# Editing a nanobody against an archaeal UPF0147 protein

The target was a small UPF0147 family protein from the archaeal group Candidatus Naiadarchaeales. The binding site lay mostly on its helices, with a little neighboring loop, and the binder was a 121-residue nanobody.

Target sequence: MAAKIKVNLINPKVNEIINSLSELIYDQNATQIIRNGALKITNALSNGNGSIEKRKNIALQVLEEMVSDNNLDMRTRTILFSTITLVESLSAE

Starting nanobody: QVQLVESGGGSVQAGGSLRLSCAASGYTSSIYSMAWFRQAPGKGDERVAVIMIRSGSTNYADSVKGRFTISQDNAKNTVYLQMNSLKPEDTALYYCASLAPDSSGVVRLNWGQGTQVTVSS

Here is the predicted structure of the unmutated complex.
């Protein structure tokens, strides 16, 4: 049961989330806070312990902290909100 | 540990071509993405190209679209940057980056040391 829930790179939704996060990680204009947040989410979804729901909630907490920054440009804010939508749609496979 | 080694740099006249390689080693699992960056003297780093290893999707800086091509050889954990129609403004230190798990399974952003490309007019 737990092995079937383990999130990996084969899951198309997780791959889509990692692709979005890679845009932030490689963005030369991203702050270190945004870059580190994106890495933290990537680790939670691809390398974290526990159920997919637990790791999803960790990812959402980090995303909510990132979007609360009043100094985000609109492009980064848009990427973060679309990433939240993808993470919220994540389910066990 | 994870290592990235660039090769293929050198000097070339404007209009010429070069092909860079970035060989990745020390990975215990699949690389998520790899990228090429460049740093010209007195300028900040520029992201030149990105490839998502599993999907093959690519993204390029506007300054190089149509001239540069990023590609991969998954069997060798190697990406290439084919650089055609080179211009003097392409002169820079080119280096690669990867997003991949380390030996402990922690996803990290890794950097190579770079290879110099010099384009003379």
């Amino acid at each position: 049961m737990a092995a079937k829930i383990k999130v990996n790179l084969i899951n198309p939704k997780v791959n889509e989330i990692i692709n979005s996060l890679s845009e932030l990680i490689y963005d030369q204009n991203a702050t270190q806070i945004i870059r580190n947040g994106a890495l933290k989410i990537t680790n939670a979804l691809s390398n974290g312990n526990g159920s997919i729901e637990k790791r999803k909630n960790i990812a959402l907490q980090v995303l909510e902290e990132m979007v609360s920054d009043n100094n985000l440009d609109m492009r980064t804010r848009t990427i973060l909100f679309s990433t939240i939508t993808l993470v919220e749609s994540l389910s066990a496979e | 540990q994870v290592q990235l080694v660039e090769s293929g740099g050198g000097s070339v006249q404007a209009g010429g071509s070069l092909r860079l390689s970035c060989a990745a080693s020390g990975y215990t699992s699949s690389i998520y993405s790899m990228a090429w960056f460049r740093q010209a003297p007195g300028k900040g780093d520029e992201r030149v190209a990105v490839i998502m290893i599993r999907s093959g999707s690519t993204n390029y800086a506007d300054s190089v679209k149509g001239r540069f091509t990023i590609s991969q050889d998954n069997a060798k954990n190697t990406v290439y940057l084919q650089m055609n129609s080179l211009k003097p403004e392409d002169t820079a230190l080119y280096y690669c980056a990867s997003l991949a798990p380390d030996s402990s399974g922690v996803v990290r952003l890794n950097w190579g040391q770079g290879t110099q490309v010099t384009v003379s007019s």

Nothing was measured in a lab: every structure and binding effect here was computed. Residues are numbered sequentially along each chain, without an antibody numbering scheme.

In the starting model, all three of the nanobody's binding loops (CDR1, CDR2 and CDR3) and part of its framework met the target, along a surface that included the target's Leu9, Ser22, Tyr26 and Asn43. A script chose each round's edits and applied them to the baseline, the best design so far.

## Round 1: Y32L

Y32L replaced a CDR1 tyrosine that rested against the target's Ile18 and hydrogen-bonded to its Ser46. The predicted effect was to strengthen binding, and the variant became the baseline.

Leu32 lay against the target's Leu9, while the binder's Met52 picked up Ile18. A compact, nonpolar side chain may have suited this greasy patch well enough to outweigh the lost hydrogen bond.

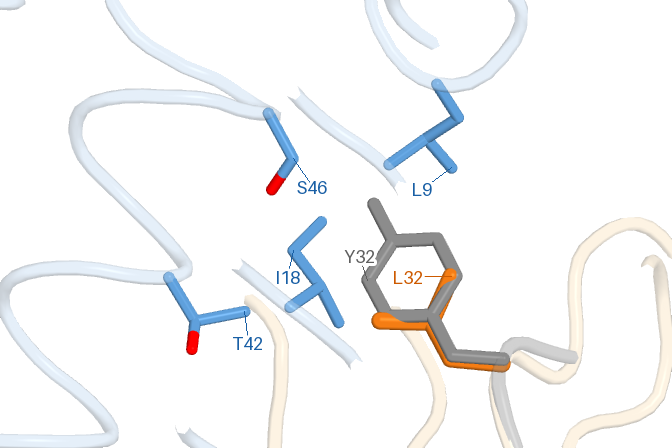
Y32L, with the old side chain in gray, the new one in orange and the target's Leu9, Ile18, Thr42 and Ser46 in blue. Dashes in these pictures mark polar contacts in a single prediction; a bond that most other predictions lack is treated as absent in the text.

## Round 2: S33A

S33A removed the hydroxyl from a CDR1 serine that nestled against the target's Tyr26, with both backbone and side-chain hydrogen bonds to it. Versus the baseline, the variant was predicted to bind far worse.

It could not be placed on the target with confidence. Since alanine lacks only serine's oxygen, the side-chain hydrogen bond was probably an important anchor.

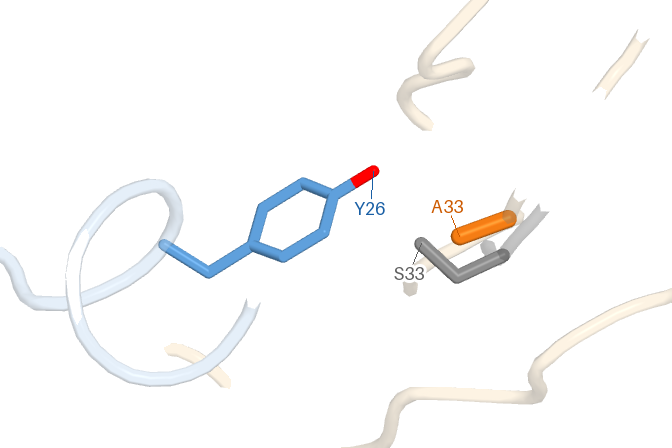
S33A beside the target's Tyr26.

## Round 3: M34F, G105H and L109I

M34F changed a CDR1 residue that only grazed the target's Tyr26. In CDR3, G105H replaced a glycine whose backbone hydrogen-bonded to the target's Asn47, and L109I altered a leucine touching its Ile25 and Tyr26. In this variant, modelled recognition of the target was poorer.

Phe34 stayed peripheral, His105 lost the hydrogen bond, and Ile109 kept only Ile25. The binder's Leu32 also slipped off Leu9. No single edit could be blamed.

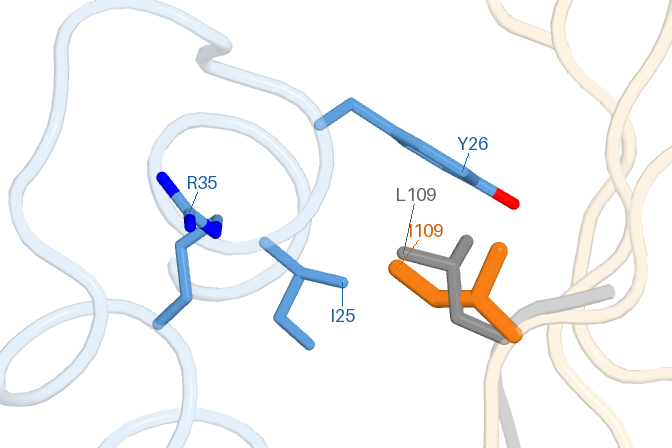
L109I with the target's Ile25, Tyr26 and Arg35.

## Round 4: R54Y

R54Y replaced a CDR2 arginine that, in the baseline, merely brushed the target's Leu9, Ile10 and Asn15. Next to the baseline, the variant was predicted to bind better, and it was carried forward.

Tyr54 settled onto Leu9 and Ile10, which likely welcomed a largely nonpolar side chain more than a charged one. Elsewhere, the binder's Ser29 reached the target's Ala2, and its Leu99 reached Tyr26.

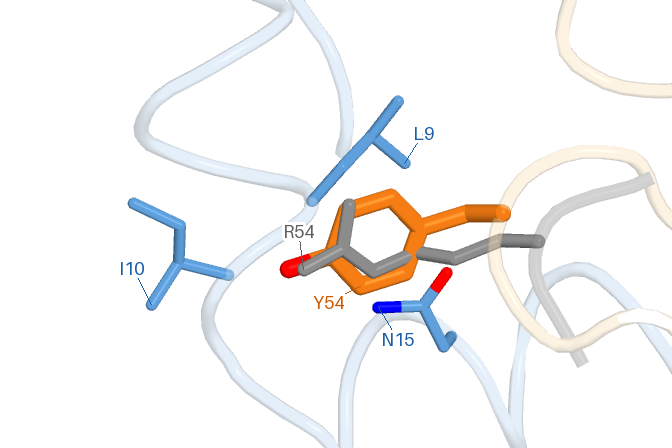
R54Y with the target's Leu9, Ile10 and Asn15.

## Round 5: L109I

L109I came up alone this time, changing the CDR3 leucine that lay against the target's Ile25 and Tyr26. Compared with the baseline, it produced looser predicted binding.

Ile109 kept both partners, but the binder's Leu99 lost touch with Tyr26. Isoleucine branches closer to the backbone than leucine does, which may have disturbed the fit around that ring.

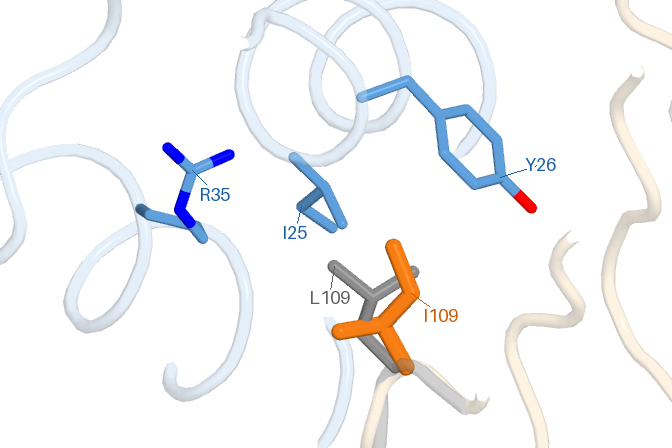
L109I near the target's Ile25, Tyr26 and Arg35.

## Round 6: G105L

G105L added a side chain to the CDR3 glycine whose backbone bonded to the target's Asn47. The edit left computed binding about as it was, and the baseline stayed.

Leu105 kept the bond and touched the target's Met1. The binder's Ser30 also met the target's Lys6, and its Arg47 formed a salt bridge with Glu23. These extra contacts brought no clear benefit.

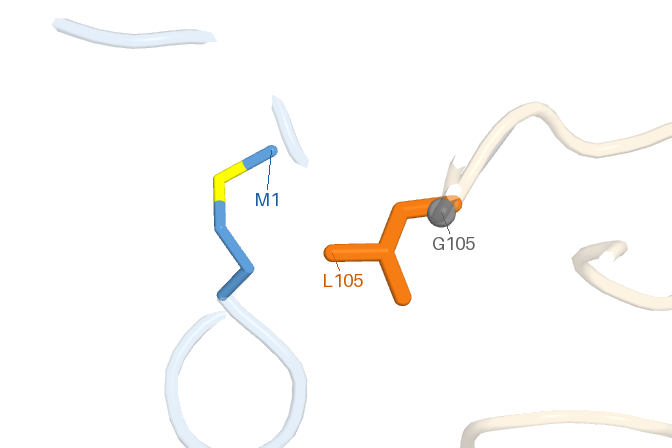
G105L beside the target's Met1.

## Round 7: S33N

S33N put a longer polar side chain in place of the CDR1 serine bonded to the target's Tyr26. Versus the baseline, the variant was expected to bind worse.

Asn33 hydrogen-bonded to the target's Ser22 and Tyr26, but its backbone bond to Tyr26 vanished, as did the contact between the binder's Leu99 and that ring. The amide may have been too bulky for the spot.

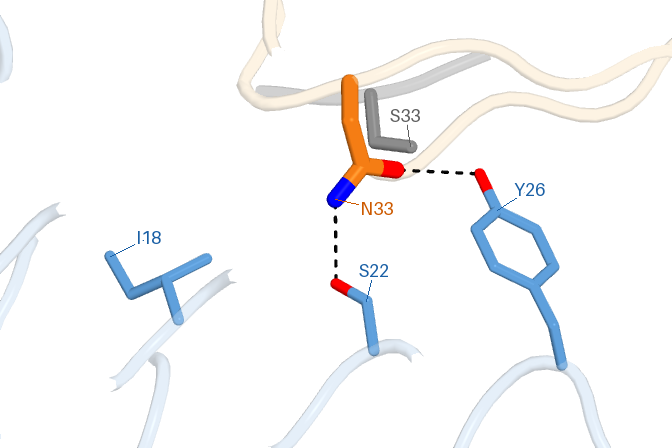
S33N with the target's Ile18, Ser22 and Tyr26.

## Round 8: S29W, M52V and L99I

This round edited every loop. S29W replaced a CDR1 serine touching the target's Ala2, M52V shortened a CDR2 methionine lying across its Ile18, Asn19 and Ser22, and L99I reshaped a CDR3 leucine against its Ile25 and Tyr26. Predicted recognition of the target was better, and all three edits entered the baseline.

Trp29 spanned the target's Ile5, Ser46 and Asn47, Val52 met Asn15 and Asn19, and Ile99 added Ser22 to its partners. The binder also gained a backbone bond from Met34 to Tyr26 and the salt bridge from Arg47 to Glu23, while Gly105 and Val107 lost their backbone bonds. Broader packing plausibly helped, though this round could not divide the credit.

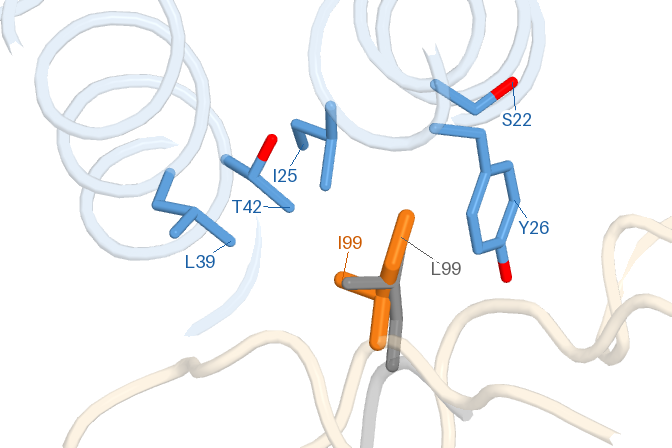
L99I with the target's Ser22, Ile25, Tyr26, Leu39 and Thr42.

## Round 9: W29T

W29T shrank the CDR1 tryptophan that covered the target's Ile5, Ser46 and Asn47. Next to the baseline, the variant bound worse in the model.

Thr29 reached only Ile5, and the binder's Val52 lost the target's Asn15. Threonine was probably too small to bridge the surface that the indole ring had covered.

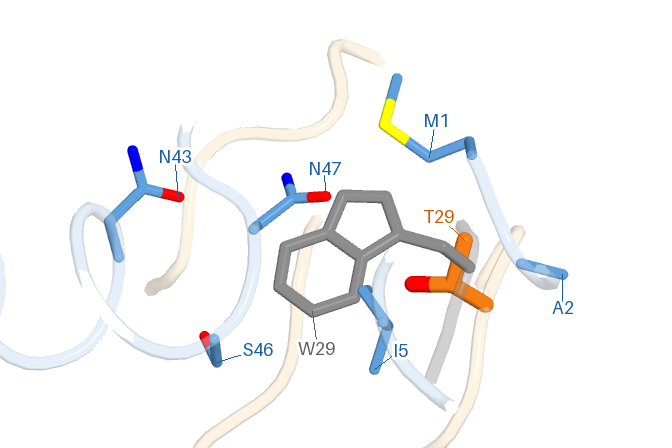
W29T with the target's Ile5, Ser46, Asn47 and nearby residues.

## Round 10: I99D, G105A and V107T

All three edits fell in CDR3. I99D replaced the isoleucine against the target's Ser22, Ile25 and Tyr26, G105A changed a glycine now only skimming its Asn43 and Asn47, and V107T altered a valine resting on Asn43. Together they produced far looser predicted binding than the baseline.

No reliable binding pose emerged. Burying aspartate's charge beside nonpolar side chains was a plausible cause, but the other edits could have contributed.

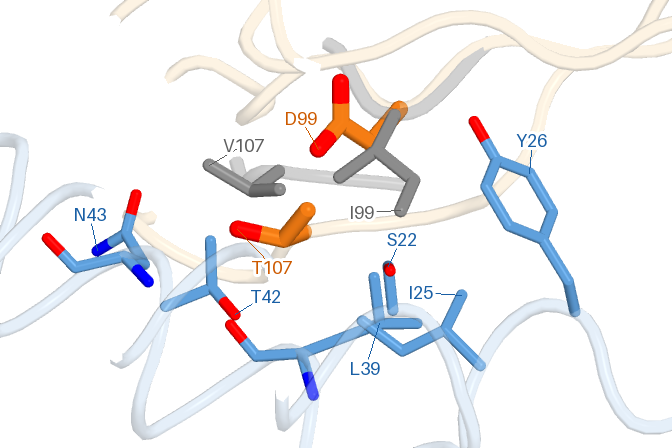
I99D and V107T, laid onto the earlier design's pose, with the target's Ser22, Ile25, Tyr26, Thr42 and Asn43.

## Round 11: Y54F

Y54F took the hydroxyl off the CDR2 tyrosine lying on the target's Leu9 and Ile10. Predicted binding was essentially unchanged, so Tyr54 stayed.

Phe54 held on to Leu9 alone, and the binder's Val107 regained its backbone bond to the target's Asn43. The hydroxyl seemed to matter little.

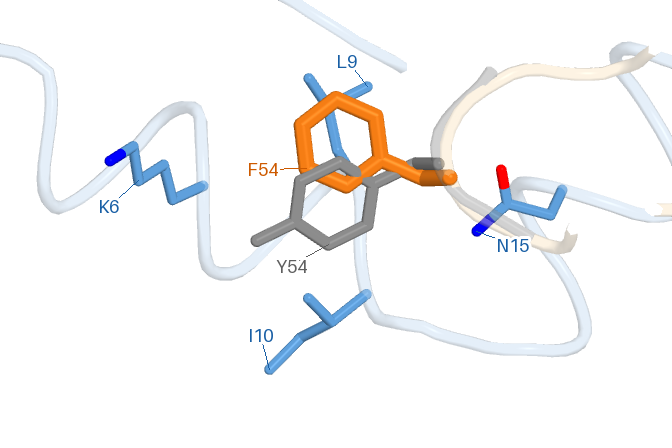
Y54F with the target's Lys6, Leu9, Ile10 and Asn15.

## Round 12: S33N

S33N returned on the newer baseline, where the binder's Ser33 still hydrogen-bonded to the target's Tyr26. Versus that baseline, the variant was predicted to bind worse.

This time Asn33 reproduced serine's contacts. Other contacts came and went, with the binder's Met34 losing its bond to Tyr26, Leu32 leaving Ser46 and Val52 leaving Asn15. As in round 7, the larger side chain may have been accommodated at its neighbors' expense.

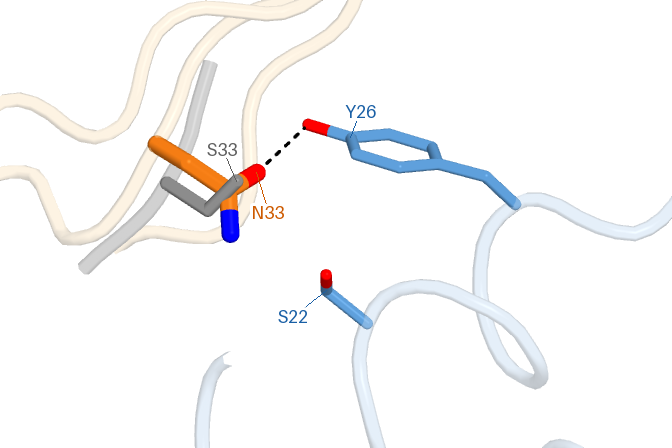
S33N with the target's Ser22 and Tyr26.

## Round 13: I99T

I99T put a smaller, polar residue in place of the CDR3 isoleucine fitted against the target's Ser22, Ile25 and Tyr26. In this variant, computed recognition of the target was poorer.

Thr99 hydrogen-bonded to Tyr26 through both backbone and side chain, but gave up the packing, and the binder's Met34 lost its own bond to Tyr26. Nonpolar bulk appeared to be worth more here than new hydrogen bonds.

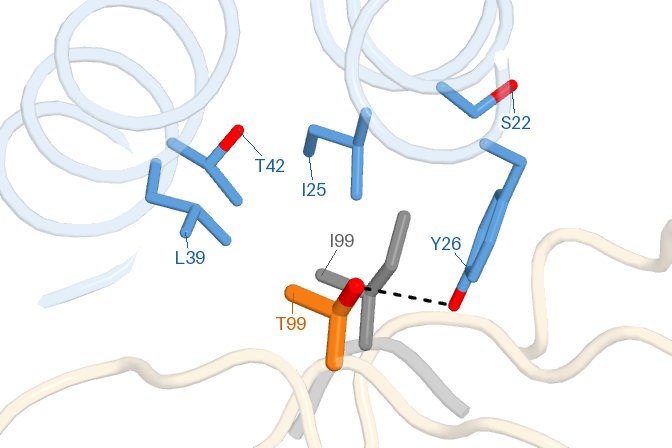
I99T with the target's Ser22, Ile25, Tyr26, Leu39 and Thr42.

## Round 14: L32I, S33D and S55G

In CDR1, L32I changed the leucine touching the target's Leu9 and Ser46, and S33D placed a charge at the serine bonded to its Tyr26. In CDR2, S55G stripped a serine resting on its Asn15. Next to the baseline, the variant was predicted to bind far worse.

Ile32 traded Ser46 for Thr42, Asp33 lacked the side-chain bond to Tyr26, and Gly55 made no lasting contact. The binder's Trp29 also came away from Ser46 and Asn47. Given the earlier results at position 33, aspartate was a suspect, though it was never tested alone.

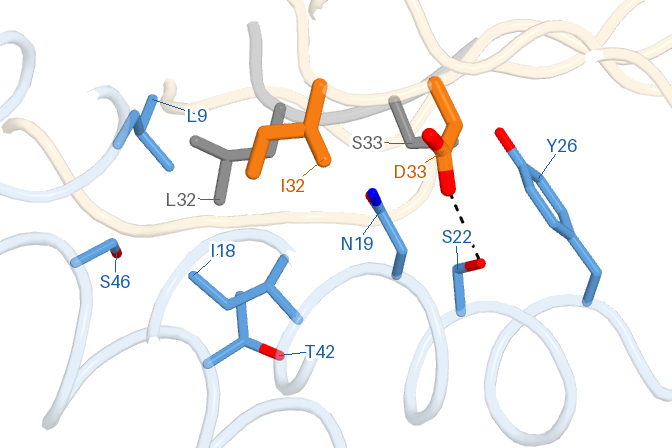
L32I and S33D with target residues including Leu9, Ser22, Tyr26, Thr42 and Ser46.

## Round 15: V50M, Y54W and V107Q

Three side chains grew. V50M changed a CDR2 valine against the target's Tyr26, Y54W enlarged the ring on its Leu9 and Ile10, and V107Q replaced the CDR3 valine on its Asn43. Compared with the baseline, the trio produced looser modelled binding.

Met50 added the target's Ser22 and Glu23, Trp54 kept only Leu9, and Gln107 added Thr42 and a backbone bond to Asn43. The binder's Leu32 and Asp45 each lost a contact. With so much gained, the contacts did not readily explain the decline.

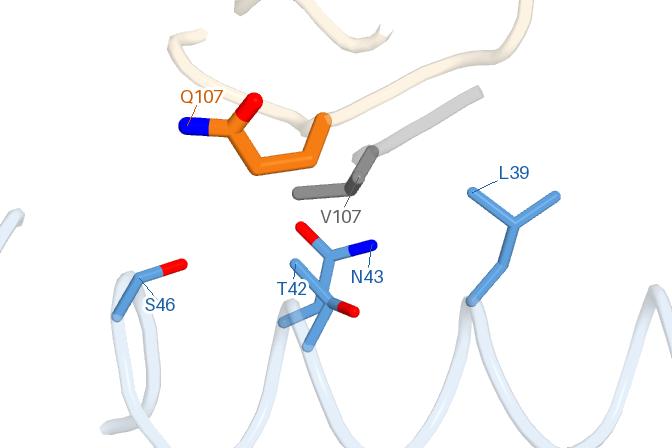
V107Q with the target's Leu39, Thr42, Asn43 and Ser46.

## Round 16: A35Y

A35Y put a large ring in place of a CDR1 alanine tucked against the target's Tyr26. Its predicted effect was to weaken binding severely.

The variant had no convincing position on the target. Most likely, the new ring filled space that the target's own tyrosine needed.

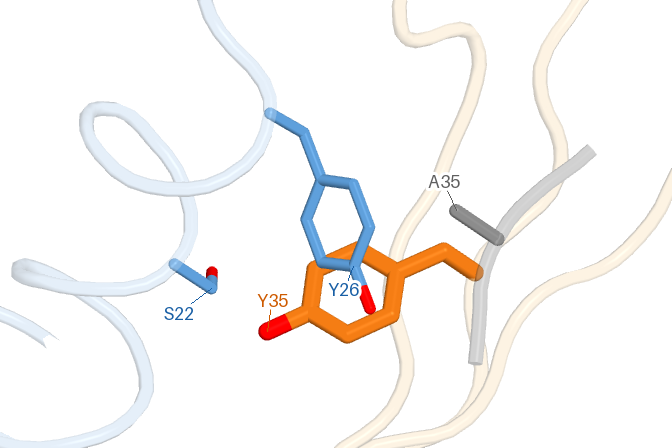
A35Y with the target's Ser22 and Tyr26.

## Round 17: W29S

W29S restored the original CDR1 serine in place of the tryptophan spanning the target's Ile5, Ser46 and Asn47. Versus the baseline, the variant was expected to bind worse.

Ser29 only brushed the target's Ala2, and recovered backbone bonds at the binder's Gly105 and Val107 did not compensate. Together with W29T, this suggested that tryptophan's broad surface had contributed to the gain in round 8.

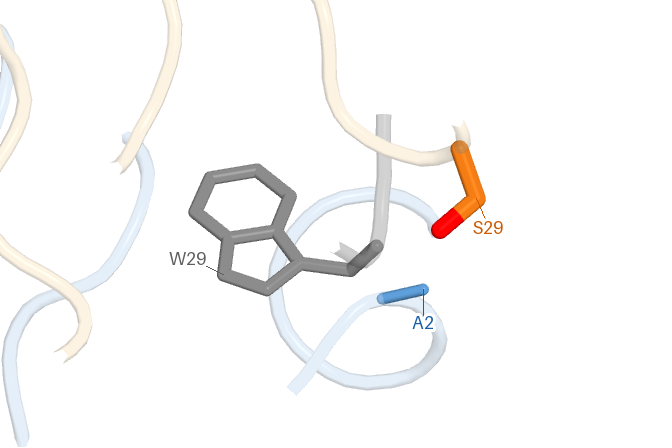
W29S beside the target's Ala2, with the old binder laid onto the new pose.

## Round 18: Y54P

Y54P swapped the CDR2 tyrosine on the target's Leu9 and Ile10 for proline. Predicted recognition of the target remained about the same, and the baseline was kept.

Pro54 still touched Leu9. The binder's Leu32 and Val52 reached the target's Ile18, and Ser55 made a backbone bond to Asn15. Nonpolar contact with Leu9 seemed to be enough, even without an aromatic ring.

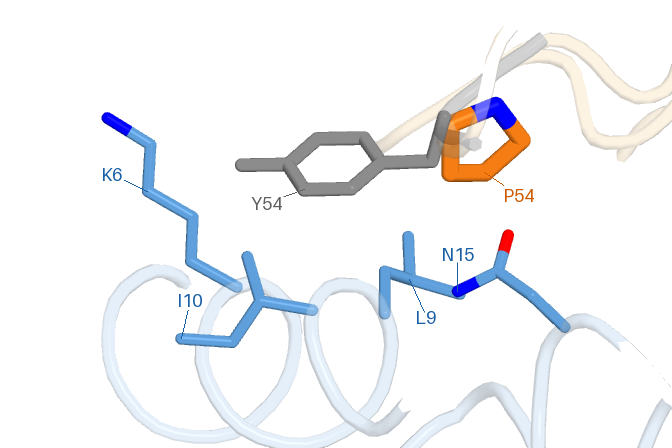
Y54P with the target's Lys6, Leu9, Ile10 and Asn15.

## Round 19: S98P

S98P changed a CDR3 serine that made only glancing contact with the target's Tyr26. Next to the baseline, the variant was predicted to bind far worse.

Pro98 was just as peripheral, but the binder shifted. Despite new backbone bonds to the target's Tyr26 and Gln28, Trp29 lost its whole patch. Proline restricts the backbone and lacks an amide hydrogen, so it may have distorted the base of the loop.

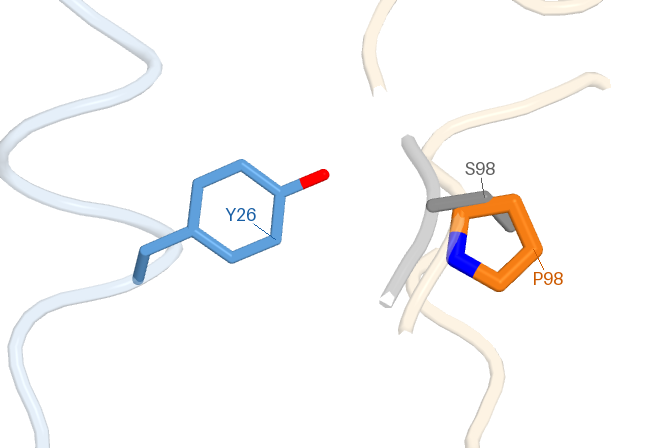
S98P beside the target's Tyr26.

## The final design

The best design was the one from round 8, carrying S29W, Y32L, M52V, R54Y and L99I. It was predicted to bind far better than the starting nanobody, with a confidently modelled interface.

Final sequence: QVQLVESGGGSVQAGGSLRLSCAASGYTWSILSMAWFRQAPGKGDERVAVIVIYSGSTNYADSVKGRFTISQDNAKNTVYLQMNSLKPEDTALYYCASIAPDSSGVVRLNWGQGTQVTVSS

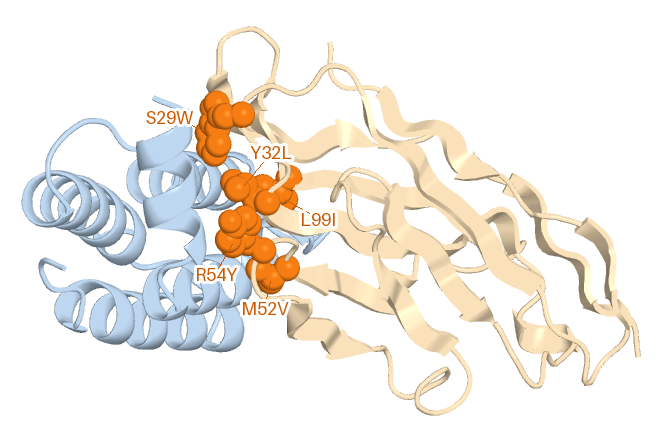
The final complex, with the target in pale blue, the binder in pale orange and the side chains that differ from the start as orange spheres.

## What this target wants from a binder

The predictions favored a snug pocket around the target's Tyr26, lined by the binder's Ser33, Ala35, Phe37, Val50, Ala97, Ile99 and Leu109. Position 33 did best with serine's small hydroxyl, and position 35 seemed to need a small side chain. Beside the target's Ile25, they favored nonpolar bulk of a particular shape: isoleucine over threonine at 99, and leucine over isoleucine at 109.

Farther out, the models favored a broad tryptophan at binder position 29, covering the target's Ile5, Ser46 and Asn47, and leucine at 32, against its Leu9. Position 54 also faced Leu9, where tyrosine beat arginine, and phenylalanine or proline served about as well as tyrosine.

The predictions argued against crowding Tyr26, removing the hydroxyl at 33, shrinking 29 or putting proline at 98. Aspartate at 33 or 99 also looked risky, though each appeared only alongside other edits. Extra hydrogen bonds and contacts did not reliably improve predicted binding, especially when they displaced packing that was already there.